Biochemist: The target is a DUF3297 family protein from Caulobacteraceae: MADDLPDRLCTNPRSPYYDETLLQQGIGIRFRGEEKTNVDEYCVSEGWVKVAVGNKVDRKGNPMTIKLSGPVEPYLKPNE

The starting nanobody, numbered sequentially, is: QVQLQESGGGSVQAGGSLRLSCVASGSIRYINSMDWYRQAPGKQRELVAGILIRGRTKYGDFVKGRFTISRDNAKNTVYLQMDSLKPEDTAVYYCAAVVIFSLSRRERYWGHGTQVTVSS

Folding the sequences together gives this model.
């Protein structure tokens, strides 16, 4: 369990779950027990991640994503 | 890919002012921050100022209120207003941007730099 990481975190600055200070460092995500590097948003309590679908965007310029259900374990990566 | 283009550098007398601009183009992902760094010959590159996407700013200790960073999100542009310039500020000034590709992956991009020369 990663200390001090929020239950939900999102890369989209328009989201209420965006944290501009925290996102200056990398966030590791284990999903279903395995490292997943293409996660755009997670929620631990609801048990899901959102992953980008290629480089496509919606009409508002937000990346298109799909939601995958399962256990989520975020952690802080070393910052350099 | 993100490309950064600096402009506004040049020569000025001590006590003078310059305004640097940096325009970002390319990637449709999220820019988390845009920063200015500088490097004088024989010295390490150092942070001058940074601004986060939501507007929070930071400055290197040597700035002491003389420089102001700002941005225009509509133009993907960041500015550095440099006032009360000193010969010690002479350096190449580089624009940098941190682009978020996922929660686990971010990359820093650098411009080519613009020379600032401050004469006594």

Structural biologist: Every structure and binding outcome here comes from computation, not experiment.

Biochemist: If the nanobody takes G55S and S102Y, is it predicted to bind more strongly or more weakly?

Structural biologist: Neither; it is comparable, so the starting design remains the current lead. In CDR3, S102 hydrogen-bonds to the backbone of target T37 and rests against N38. Tyrosine trades that bond for packing on target T37, N38 and A52, perhaps an even exchange. Position 55 in CDR2 only grazes target E20 either way.

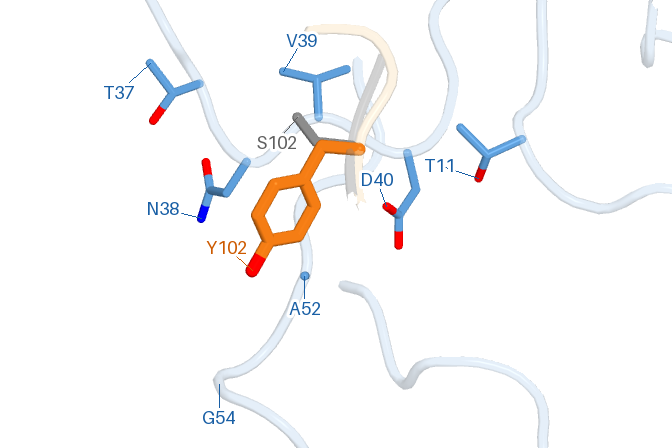
S102Y near target T37, N38 and A52, with the old side chain gray, the new one orange and target residues blue. Dashes in these pictures mark polar contacts in a single prediction; a bond that most other predictions lack is treated as absent in the text.

Biochemist: Do R29M and L103H bring a predicted gain in affinity?

Structural biologist: No, predicted affinity falls sharply, with no reliable binding arrangement. R29 in CDR1 normally forms a salt bridge with target D40, while L103 in CDR3 nestles among target L9, T11 and V39 through Y42. Methionine removes the charge, and polar histidine probably suits that partly hydrophobic site poorly. Either could be responsible.

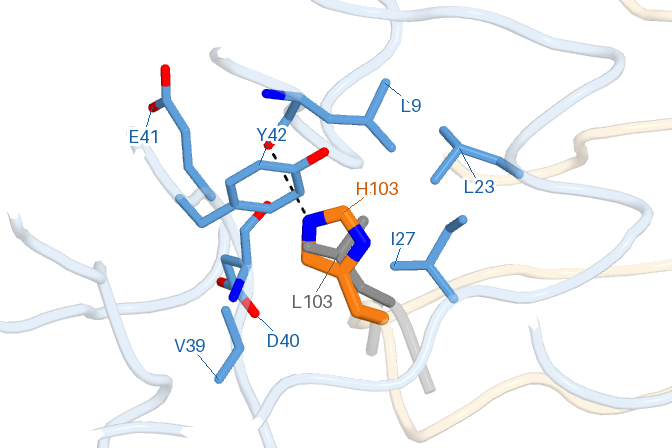
L103H near target L9, V39 and Y42.

Biochemist: Is the I53A variant expected to bind worse than the current lead?

Structural biologist: No, it is equivalent, and the lead stays. Alanine at this CDR2 position still reaches target P13 and Y18, suggesting that isoleucine's bulk is unnecessary. Nearby, the binder's R54 loses two hydrogen bonds while its R56 gains a salt bridge with target E20.

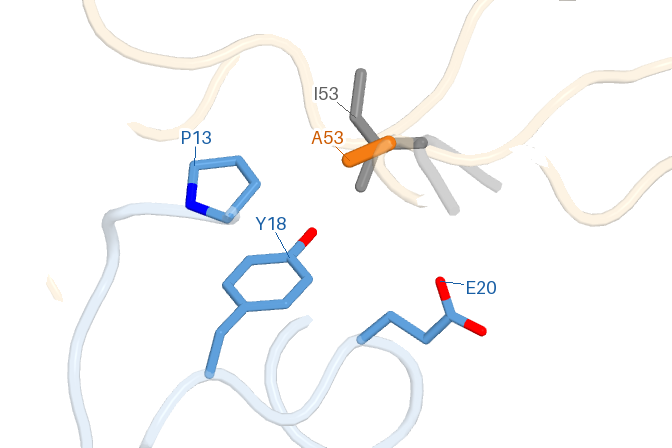
I53A beside target P13, Y18 and E20.

Biochemist: How would you sort L52G with F101Y: stronger, weaker or unchanged?

Structural biologist: A stronger predicted binder, and it becomes the current lead. Glycine gives up this CDR2 leucine's packing on target E20 and Q24, while either ring at 101 in CDR3 merely brushes target D40. The binder's L103 gains contact with target C10 and its R106 bonds to the backbone of target Q25, but other hydrogen bonds disappear. The contacts don't clearly explain the gain.

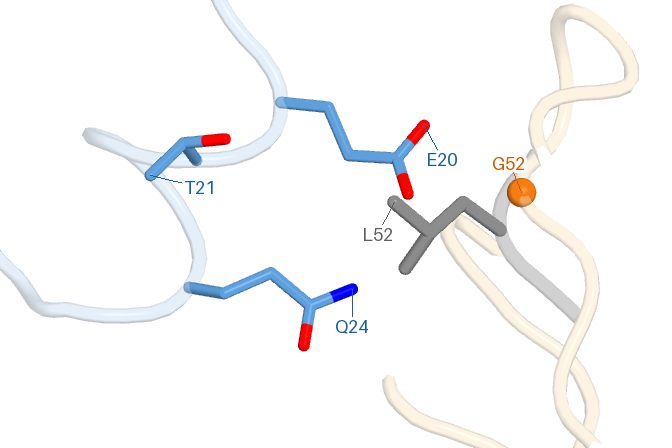
L52G beside target E20, T21 and Q24.

Biochemist: Would V98T and R105T make that lead stronger or weaker?

Structural biologist: Neither, by prediction, so they are left out. In CDR3, neither valine nor threonine at 98 holds a lasting contact, and 105 only skims target T37 before and after. There seems little to lose.

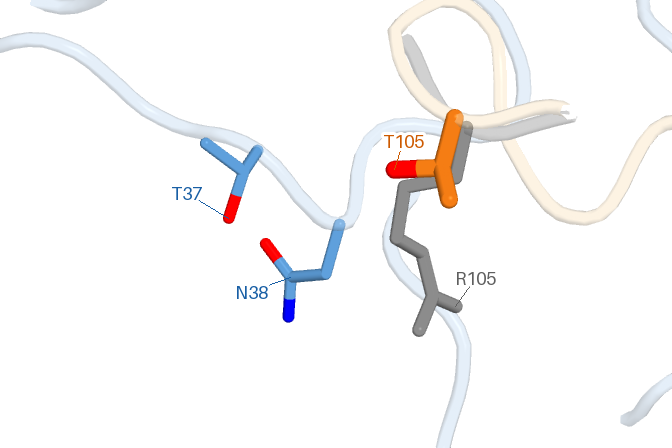
R105T near target T37 and N38.

Biochemist: Is I53A a gain-of-affinity substitution on this newer lead?

Structural biologist: No, predicted affinity is unchanged, and it is set aside. Alanine keeps target P13 but lets go of Y18. The binder's N32 recovers a hydrogen bond to the backbone of target E20, which may compensate.

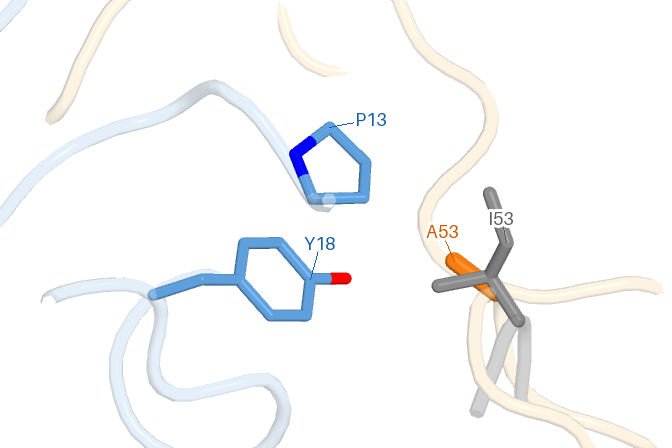
I53A beside target P13 and Y18.

Biochemist: Is G52L with L103I worse than the current lead?

Structural biologist: No, predicted binding is equivalent, so the lead holds. The restored leucine leans on target E20 again. I103 fills much the same site as leucine, exchanging target C10 and T11 for I27 and I29, and keeps the backbone bond to V39 but not to I27. The site apparently accepts another aliphatic shape.

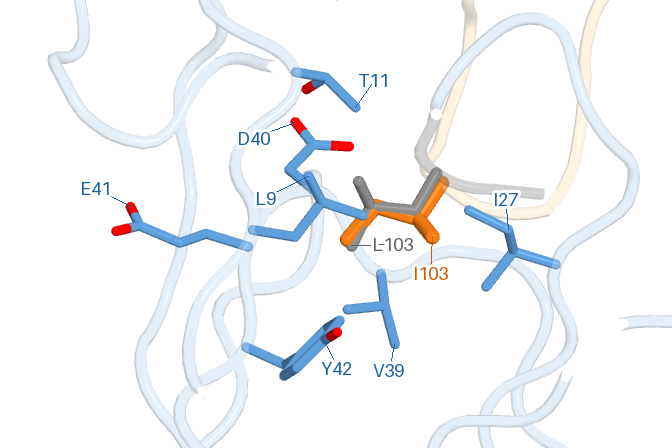
L103I among target L9, I27, V39 and Y42.

Biochemist: Which bin takes Y30R with S102G: stronger, weaker or no change?

Structural biologist: Weaker in the prediction, so both are dropped. Y30 in CDR1 lies against target N12 and P13 and hydrogen-bonds to N12. Arginine keeps P13 but turns toward target K60, G61 and N62. Glycine at 102 loses the bond to target T37 and the packing on N38. Both loops give up contacts, so the cost may be shared.

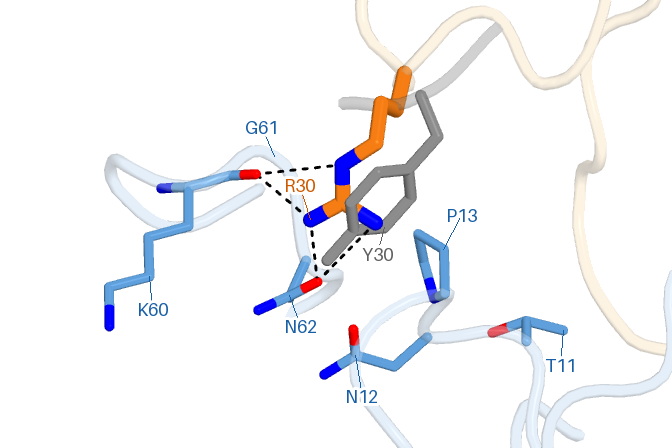
Y30R near target N12, P13, K60 and N62.

Biochemist: With S33T and I53A together, would you call it stronger or weaker?

Structural biologist: Stronger, as modelled, and both join the current lead. T33 in CDR1 loses serine's hydrogen bond to target Q24. A53 keeps target P13, releases Y18 and bonds through its backbone to E20, while the binder's N32 regains its bond to that glutamate's backbone. Since I53A alone made no difference, I infer that threonine or the pairing helps, perhaps by reseating the loops.

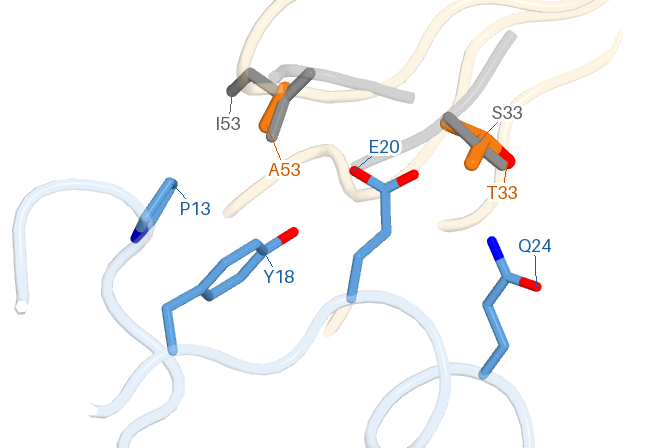
I53A and S33T near target P13, Y18, E20 and Q24.

Biochemist: Do Y30S and N32L improve affinity?

Structural biologist: No, computed affinity is unchanged, and neither is kept. Serine gives up tyrosine's packing on target T11, N12, P13 and P63, and its bond to N12. Leucine at 32 in CDR1 replaces hydrogen bonds to target Y18, E20 and Q24 with packing on E20, L23 and Q24. That nonpolar contact may offset the losses.

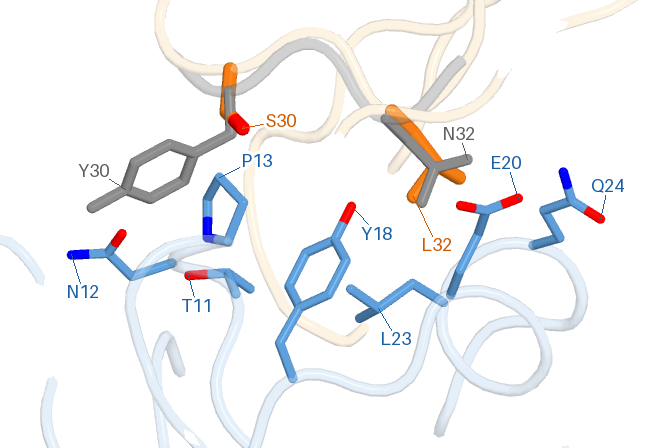
N32L and Y30S near target P13, Y18, L23 and Q24.

Biochemist: Is R29K worse than the current lead?

Structural biologist: No, it is predicted to be equivalent, and arginine stays. Lysine preserves both the salt bridge to target D40 and the contact with P63, as one might expect from another long, positive side chain.

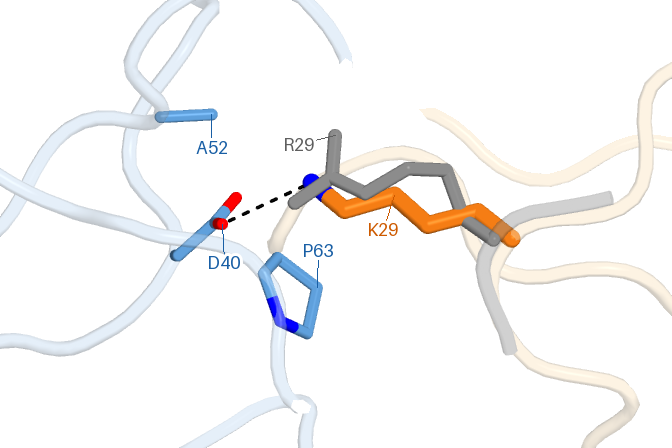
R29K beside target D40 and P63.

Biochemist: Sort V98L for me: stronger, weaker or no change?

Structural biologist: A stronger predicted binder, and the new current lead. Valine makes no lasting contact, whereas leucine reaches target Q24, against which the binder's N32 no longer packs. The similarly short threonine also missed the target, so the extra reach probably matters.

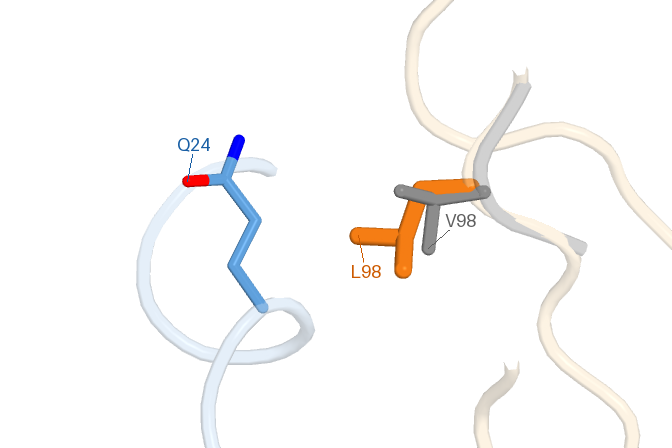
V98L beside target Q24.

Biochemist: Would S102T and S104G leave it stronger or weaker?

Structural biologist: Neither; predicted binding is comparable, and both serines stay. T102 keeps target N38 but loses the bond to T37. At 104 in CDR3, serine hydrogen-bonds to the backbone of target I27, and glycine uses its own backbone to bond with target I27 and K77. That side chain looks dispensable.

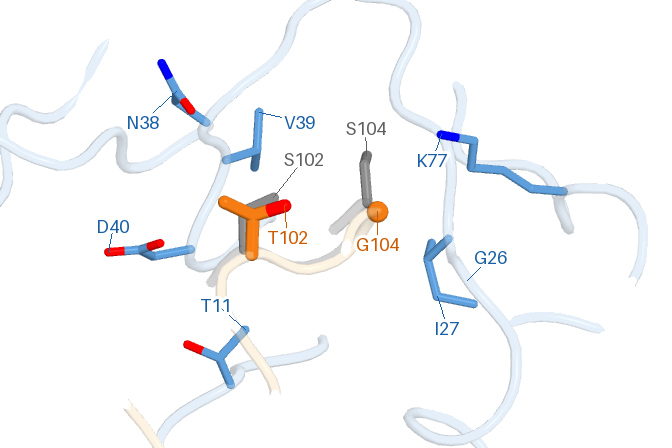
S104G and S102T near target I27, N38 and K77.

Biochemist: Is there an affinity gain from R29K with S102Y?

Structural biologist: No, modelled affinity is unchanged, as is the lead. Lysine retains the bridge to target D40, and tyrosine again swaps a hydrogen bond for packing on target T37, N38 and A52. The binder's S104 shifts its bond from target I27 to T37.

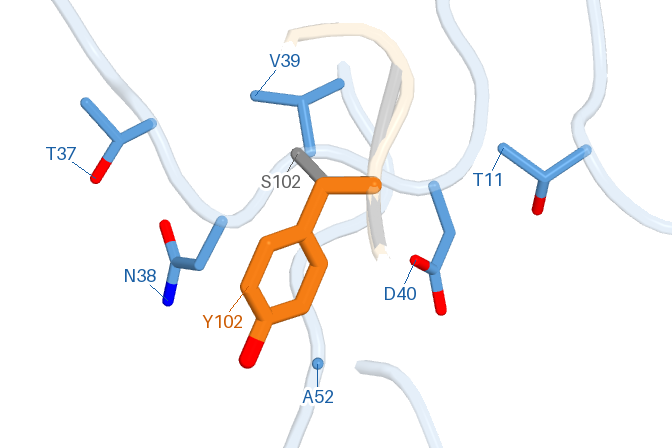
S102Y near target T37, N38 and A52.

Biochemist: Does R29Y with S102T bind worse than the current lead?

Structural biologist: No, it is equivalent by prediction and isn't adopted. Y29 abandons target D40 and P63 for a hydrogen bond to target N55, and the binder's I28 settles against target N55 and V57. T102 keeps serine's contacts this time. The salt bridge thus appears replaceable, which casts suspicion on L103H in the earlier R29M candidate.

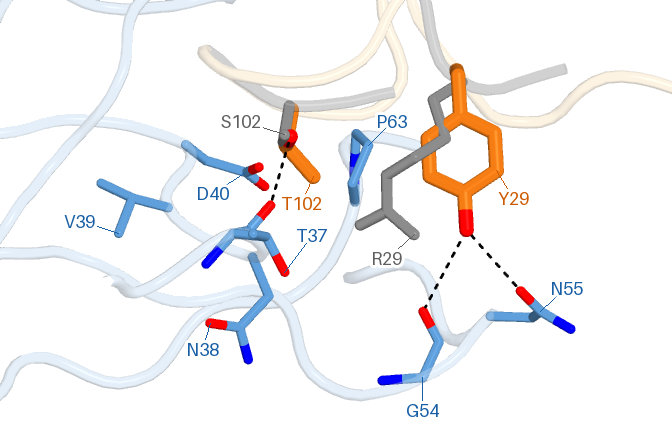
S102T and R29Y near target T37, N38, D40 and N55.

Biochemist: Where do N32E and L98W fall: stronger, weaker or no change?

Structural biologist: Weaker in predicted binding, so the lead stands. Glutamate keeps a hydrogen bond to target Q24 but loses those to Y18 and E20, and puts a negative charge near E20's own. Tryptophan loses leucine's contact with Q24 and finds no stable replacement. Repulsion, excess bulk or both could be at work.

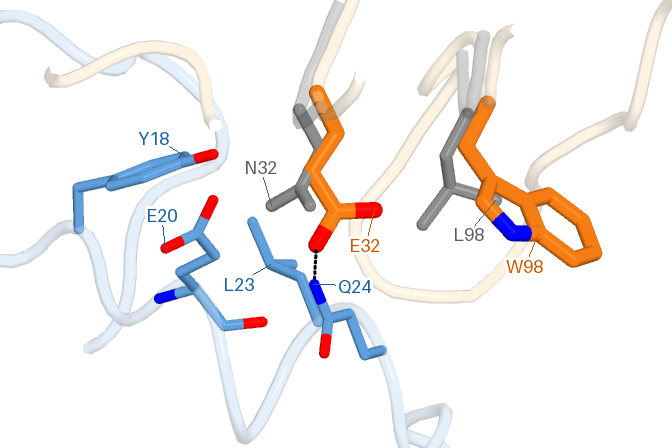
N32E and L98W near target Y18, E20 and Q24.

Biochemist: Would Y30R with N32Y be stronger or weaker?

Structural biologist: Much weaker, the prediction says, and neither is kept. R30 only skims the target loop that tyrosine covered. Y32 trades asparagine's hydrogen bonds for one to the backbone of target T11 and packs on T11, Y18 and L23, while the binder's I100 loses T11. The ring may be crowding it out, though Y30R also appeared in an earlier weakened candidate.

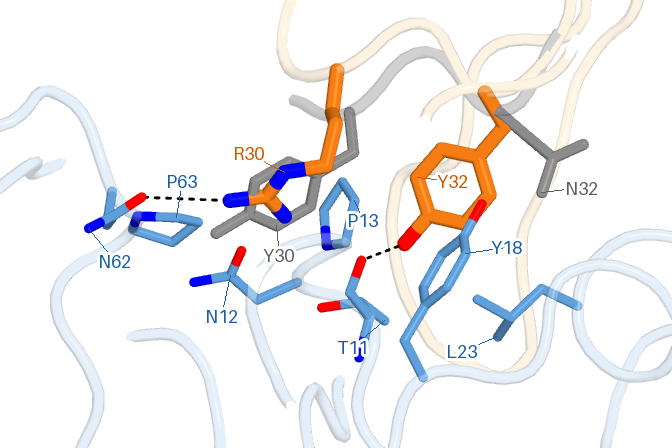
N32Y and Y30R near target T11, N12, Y18 and L23.

Biochemist: Which design comes out best overall?

Structural biologist: The one carrying S33T, L52G, I53A, V98L and F101Y. It has a confidently modelled interface and is predicted to bind far better than the start: QVQLQESGGGSVQAGGSLRLSCVASGSIRYINTMDWYRQAPGKQRELVAGIGARGRTKYGDFVKGRFTISRDNAKNTVYLQMDSLKPEDTAVYYCAALVIYSLSRRERYWGHGTQVTVSS

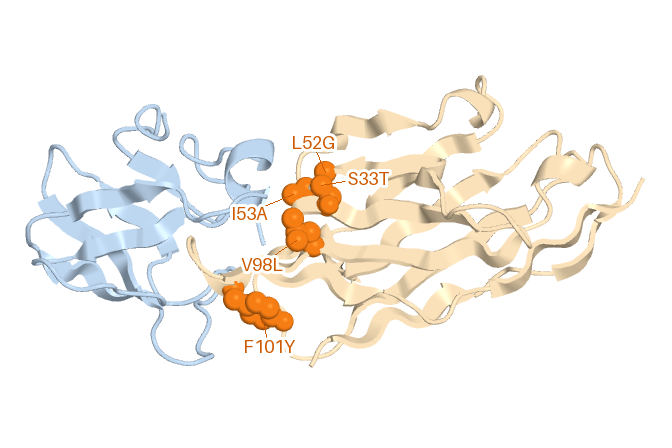
The final complex, with the target pale blue, the binder pale orange and side chains that differ from the start as orange spheres.

Biochemist: So what does this target want from a binder?

Structural biologist: The predictions favor an aliphatic side chain at binder position 103, set among target L9, V39 and Y42 and supported by backbone hydrogen bonds. They favor leucine at 98 to reach target Q24, and T33 paired with A53. In CDR1, Y30 covers the loop around target P13 and N32 bonds to target Y18, E20 and Q24, although serine and leucine together can stand in. The binder's R54 and R106 also hold the target backbone but were never varied.

Binder position 29 accepts arginine, lysine or tyrosine, 102 takes serine, threonine or tyrosine, and 104 and 105 seem forgiving. The predictions argue against histidine at 103, arginine at 30, glutamate or tyrosine at 32, tryptophan at 98 and glycine at 102. Each of those came with a second substitution, so its individual cost remains uncertain.